Target, a Lachnospiraceae cytidylate kinase: MEYKVITISRNYGSHGHELAQKLSERLGIPYYDRDFVRKTAAESGFSQELIDEDGEKIKIGTKLIEMLSPASLNSSHDEIFKAQSRVVLELSESPCIIVGRCSNYILREAGIPSFDIYLTADRSWRIDNALNHKVKKEQVTEQYITKKDNERSDYYKLYTGRPMGMASDYTVCLDVGKIGMDRCVDIICNLLK

Starting nanobody: QVQLVESVGGLVQPGDSLRLSCAASGPTVSLWSMAWFRQVPGKEREFVSHINFLDITKYADSVEGRFTISRDSAKRTVYLQMNTLAPEDTAAYYCAAARPGFGRARRPEDYDSWGQGTLVTVSS

The site was a mostly helical patch of the target, with Phe81, Tyr105, Ala110 and Tyr159 among charged residues such as Asp78, Lys82, Arg108, Glu109 and Arg162. Numbering runs sequentially along each chain, without an antibody scheme. All structures and binding outcomes here came from computer prediction, not measurement. Each mutant was compared with the baseline, the best design up to that point.

Here's what I56V+G101Y+F102Q did to this binder: it lowered predicted affinity. In CDR3, Phe102 had rested against the target's Tyr105, Arg108, Arg162 and Asp169, whereas glutamine found no stable partner. Tyr101 took over part of that surface but lost the glycine's backbone hydrogen bond to Thr160, possibly a poor trade. In CDR2, Val56 touched the target's Ala110 just as isoleucine had.

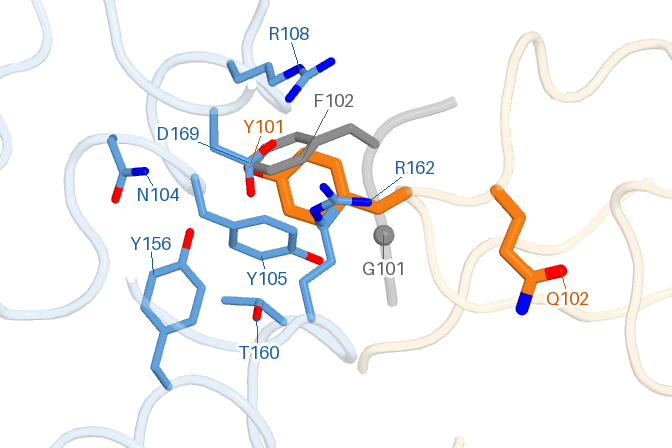
G101Y and F102Q near the target's Tyr105, Arg108 and Arg162, with old side chains gray, new ones orange and target residues blue. Each close-up shows one of several predicted models, with close polar atoms joined by dashes; the description keeps to bonds found in a majority of the models.

With L31A+S33K+F102K introduced, modelled affinity fell. Shrinking CDR1's Leu31 kept its contact with the target's Tyr159 but gave up Asp78 and Lys82. Lys33 only grazed the target's Glu109, and Lys102 engaged nothing steadily, so little seemed to replace the lost packing.

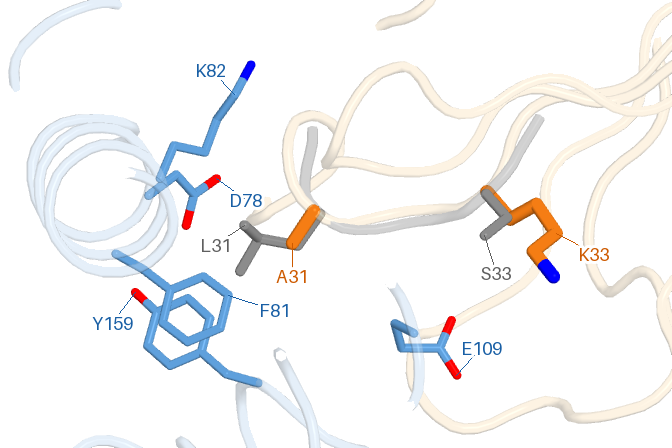
L31A and S33K with the target's Asp78, Lys82, Glu109 and Tyr159.

With T28R+F102G, the forecast was an increase in affinity, and this became the baseline. CDR1's Thr28 had simply leaned on the target's Leu158. The longer, positive arginine kept that contact, hydrogen-bonded to the Leu158 backbone and formed a salt bridge with Asp78. That probably outweighed losing the binder's Phe102 packing and Ser30 hydrogen bonds, though neither swap was tested alone.

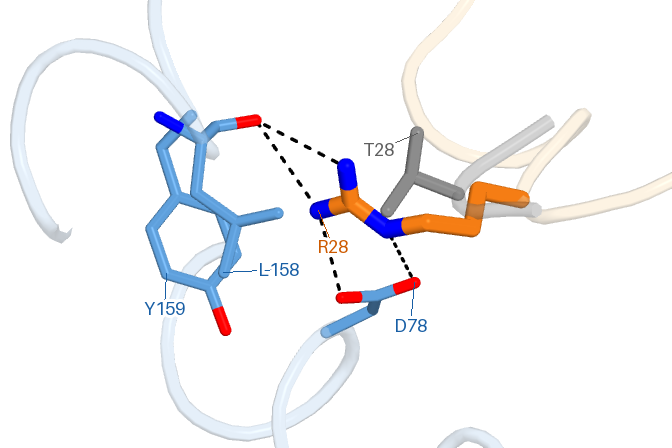
T28R beside the target's Asp78, Leu158 and Tyr159.

Due to S30W+L54Y+D55E, the predicted interaction was badly undermined. The binder's Ser30 had been only lightly engaged, but Leu54 had sat against the target's Leu89, Glu109 and Ala110, and Asp55 had paired with Arg86. The mutant had no reliable pose, so the cause could not be traced.

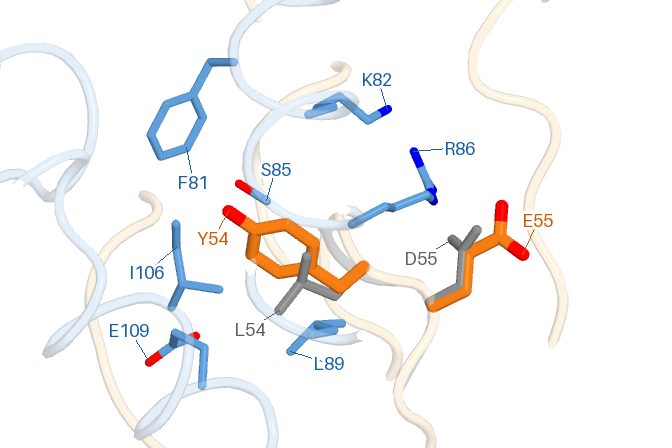
L54Y and D55E laid onto the earlier pose, near the target's Arg86, Leu89 and Glu109.

Once F53W+I56V+G103D was made, the binder was expected to grip more tightly, and all three swaps were kept. CDR2's Phe53 had touched the target's Phe81, Tyr105 and Glu109. Tryptophan, larger and able to donate a hydrogen bond, added Lys82, Ser85 and Ile106 and bonded to Tyr105 and Glu109. Val56 settled on Ala110, while Asp103 formed salt bridges with Arg108 and Arg162 where glycine had been idle. Both better filling and charge pairing plausibly helped.

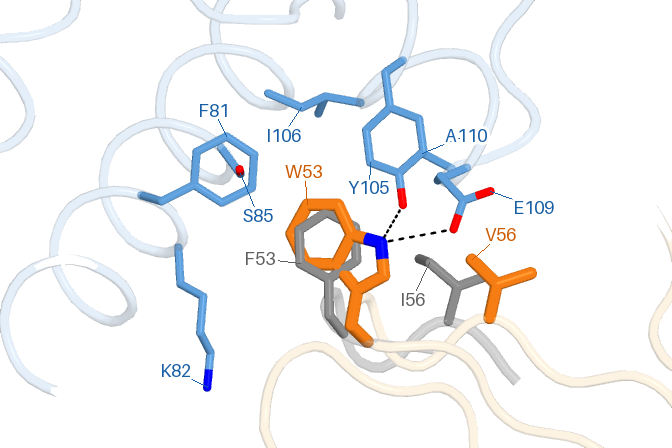
F53W and I56V among the target's Phe81, Tyr105, Ile106, Glu109 and Ala110.

The S33T+T57A+P100N mutant's computed affinity decreased sharply. Binder positions 33 and 57 had no lasting target contact before or after, and position 100 only brushed the surface. Yet neighboring Gly101 lost its backbone bonds to the target's Thr160 and Arg162, and Trp53 lost its bond to Tyr105. The rigid proline may have been holding CDR3 in shape.

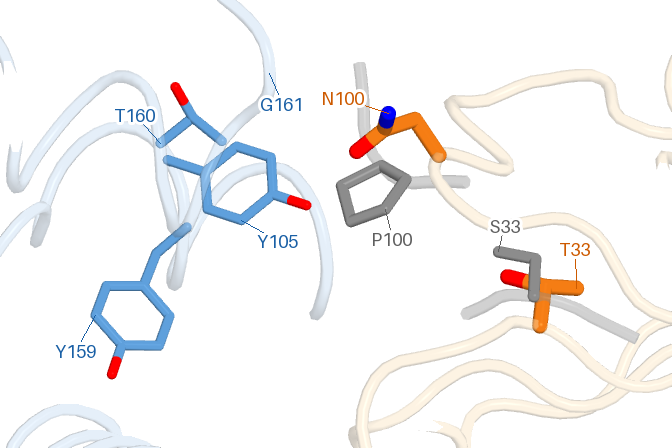
P100N and S33T with the target's Tyr105, Tyr159, Thr160 and Gly161.

Here's what S30W+G102R+D103Y did: it raised predicted affinity, giving a new baseline. Where serine had hardly touched, Trp30 lay against the target's Asp78, Phe81, Lys82 and Tyr159 and hydrogen-bonded to Asp78, while the binder's Leu31 withdrew from Asp78 and Lys82. Tyr103 exchanged the salt bridges for packing on Arg108 and Arg162, plus hydrogen bonds to Arg162 and Asp169. Aromatic rings sit well against arginine's flat charged group. Arg102 had no steady partner, so the rings were the likelier contributors. S30W alone was thus an unlikely cause of the earlier lost pose, although the background differed.

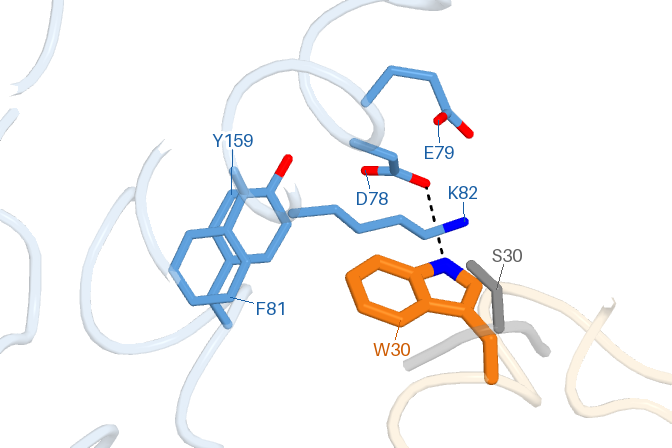
S30W beside the target's Asp78, Phe81, Lys82 and Tyr159.

With L31F+L54I+V56G introduced, modelled affinity fell steeply. The binder's Phe31 reached beyond Tyr159 to Asp78 and Phe81, but Trp30 stopped packing on both, and Arg28 stopped packing on Asp78. The new ring seemed to compete with its neighbors for space. Ile54 added the target's Leu89, while Gly56 let go of Ala110.

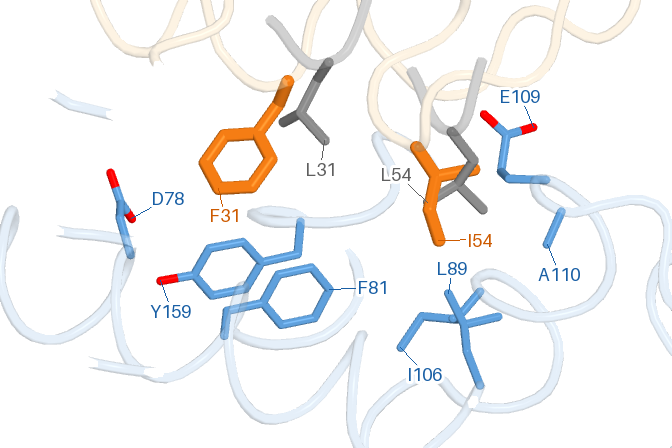
L54I and L31F with the target's Asp78, Phe81, Leu89 and Ala110.

With R28M+L54A+V56Y, the forecast was a large decrease in affinity. Neutral methionine could not replace the binder's salt bridge to Asp78, and the CDR2 pair that had covered the target's Ala110 was reshaped, one smaller and one much bulkier. No trustworthy pose emerged to separate these effects.

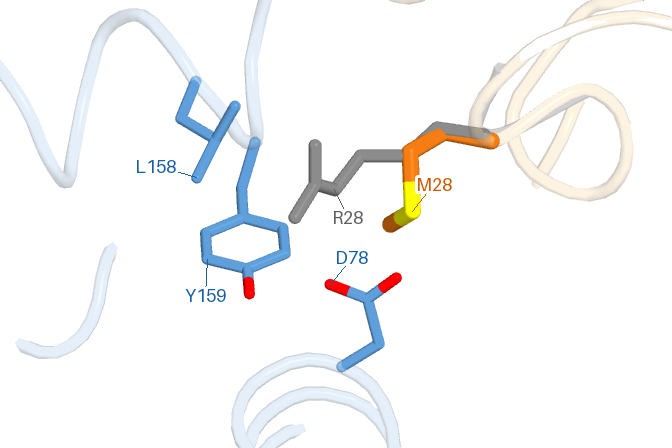
R28M laid onto the earlier pose, near the target's Asp78, Leu158 and Tyr159.

Due to W30S+W53F+Y103I, the computed interaction was weakened. Ser30 merely skimmed the target, Phe53 lost Ser85, Ile106 and the hydrogen bond to Glu109, and Ile103 scarcely reached Arg162. The binder's Leu31 regained Asp78 and Lys82, apparently too little to make up for the large, hydrogen-bonding rings.

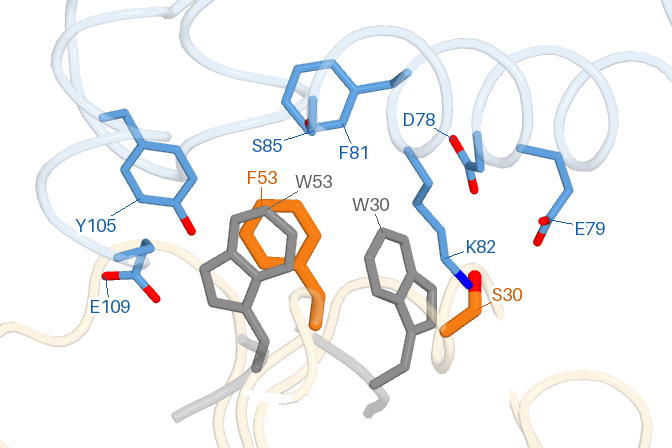
W53F and W30S with the target's Asp78, Phe81, Ser85 and Glu109.

Once R28Y+L31K+L54F was made, the binder was expected to grip far more loosely. The pose shifted, with Phe54 moving from the target's Glu109 and Ala110 into the area around Phe81 and Tyr105 that Trp53 had occupied. Lys31 left Tyr159 for a bond to the Leu158 backbone, but Tyr28 held nothing, and Trp30 came off Phe81 and Lys82. The new contacts appeared to come at the expense of established ones.

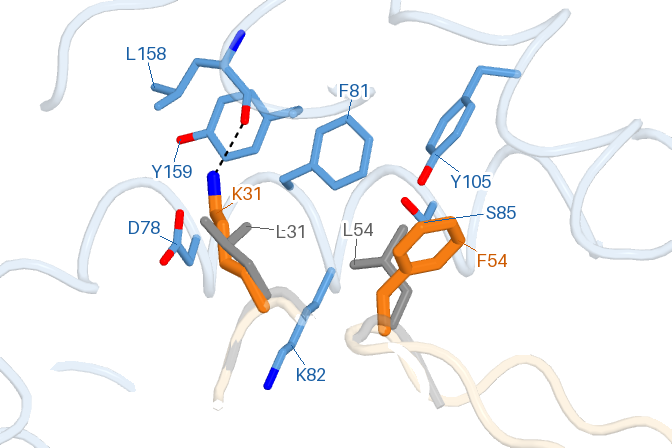
L54F and L31K near the target's Phe81, Tyr105 and Leu158, with the old binder laid onto the new pose.

The L31F+P100I+Y103D mutant's predicted affinity dropped a long way. Phe31 again took up the target's Asp78 and Phe81 as Trp30 lost its packing there, supporting the crowding explanation. Ile100 lay more fully on Tyr159, Thr160 and Gly161 than proline had, but lacked its rigidity. Asp103 offered a salt bridge to Arg108 in place of tyrosine's broader contacts.

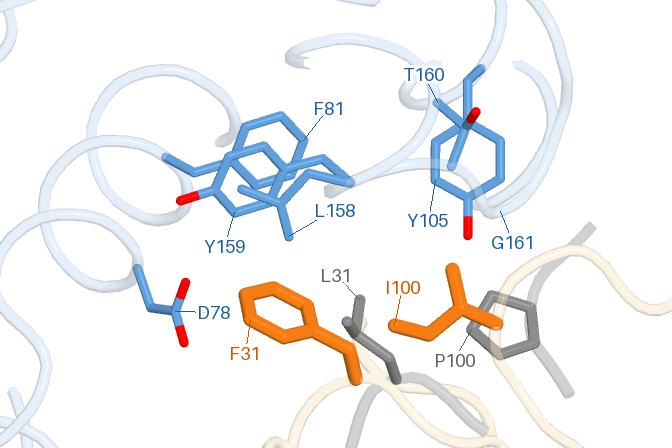
P100I and L31F near the target's Asp78, Phe81, Tyr159 and Thr160.

Here's what R28N+L54I did: it greatly lowered modelled affinity. Short, neutral Asn28 barely reached the target's Asp78, losing the salt bridge and the Leu158 contact. Ile54 touched Glu109 and Ala110 as leucine had, which made the loss of arginine the likelier cause.

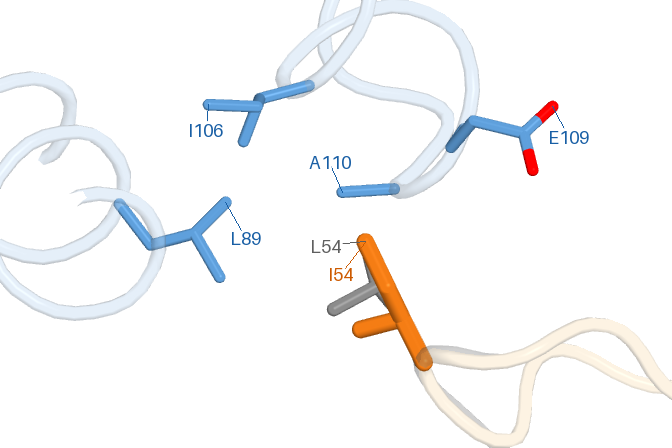
L54I beside the target's Leu89, Ile106, Glu109 and Ala110.

With W53F+L54T+Y103K introduced, computed affinity fell. Phe53 kept only the target's Tyr105 and Glu109, while Thr54 preserved leucine's contacts and added a bond to the Glu109 backbone. Lys103 paired with Asp169 but put positive charge next to Arg108 and Arg162. Repulsion and the smaller ring at 53 could both have cost something.

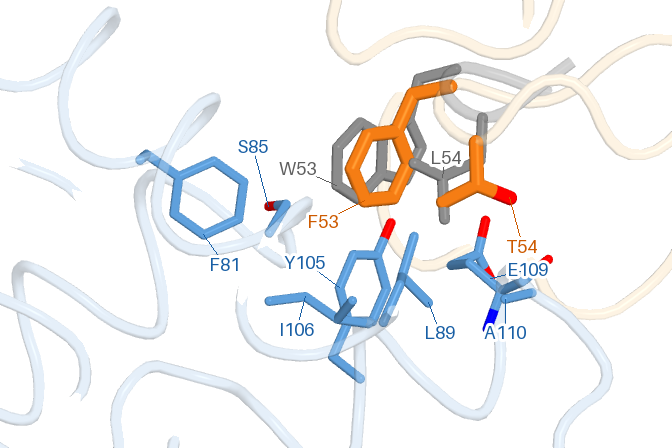
W53F and L54T with the target's Phe81, Tyr105, Glu109 and Ala110.

With R28F+Y103D, the forecast was a severe decrease in affinity. Phe28 still leaned on the target's Leu158 but abandoned Asp78, and Asp103 again held only Arg108. Aspartate at 103 had been part of an earlier baseline, so the missing Arg28 salt bridge probably mattered too.

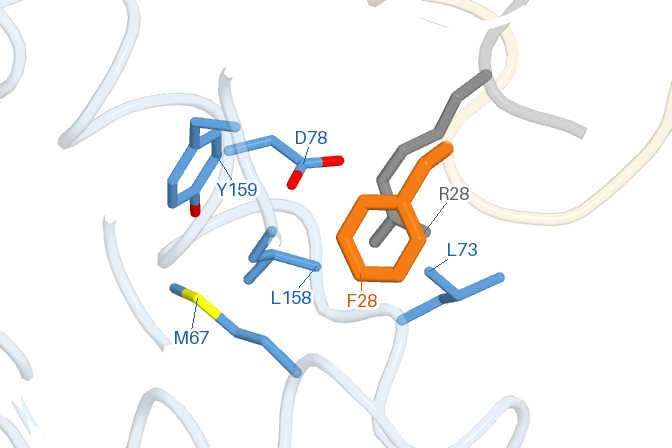
R28F near the target's Asp78, Leu158 and Tyr159.

The best design overall was the baseline reached with S30W+G102R+D103Y. Relative to the start it carried T28R+S30W+F53W+I56V+F102R+G103Y, and was predicted to bind far better, with a confidently modelled interface.

Final sequence: QVQLVESVGGLVQPGDSLRLSCAASGPRVWLWSMAWFRQVPGKEREFVSHINWLDVTKYADSVEGRFTISRDSAKRTVYLQMNTLAPEDTAAYYCAAARPGRYRARRPEDYDSWGQGTLVTVSS

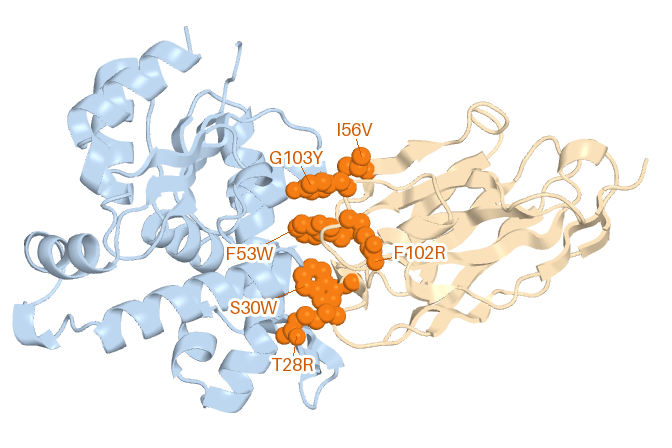
The whole final complex, target pale blue and binder pale orange, with side chains that differ from the start as orange spheres.

For this target, the predictions favored a long positive side chain at binder position 28 to reach Asp78, and large aromatics that can also hydrogen-bond: Trp30 against Asp78, Phe81 and Tyr159, Trp53 against Phe81, Tyr105 and Glu109, and Tyr103 against Arg108, Arg162 and Asp169. Around these, they favored modest aliphatic residues, with Leu31 on Tyr159 and Leu54 and Val56 on Ala110. Backbone bonds from Asn52 to Glu109 and from Gly101 to Thr160 and Arg162 completed the interface, perhaps with Pro100 bracing CDR3. Position 102 did not need to touch the target.

The predictions disfavored removing the charge at 28, crowding Trp30 with a ring at 31, putting aromatics at 54, replacing Pro100, and placing lysine at 103 beside the target's arginines. Every swap came with others, so these preferences remain inferences from combinations.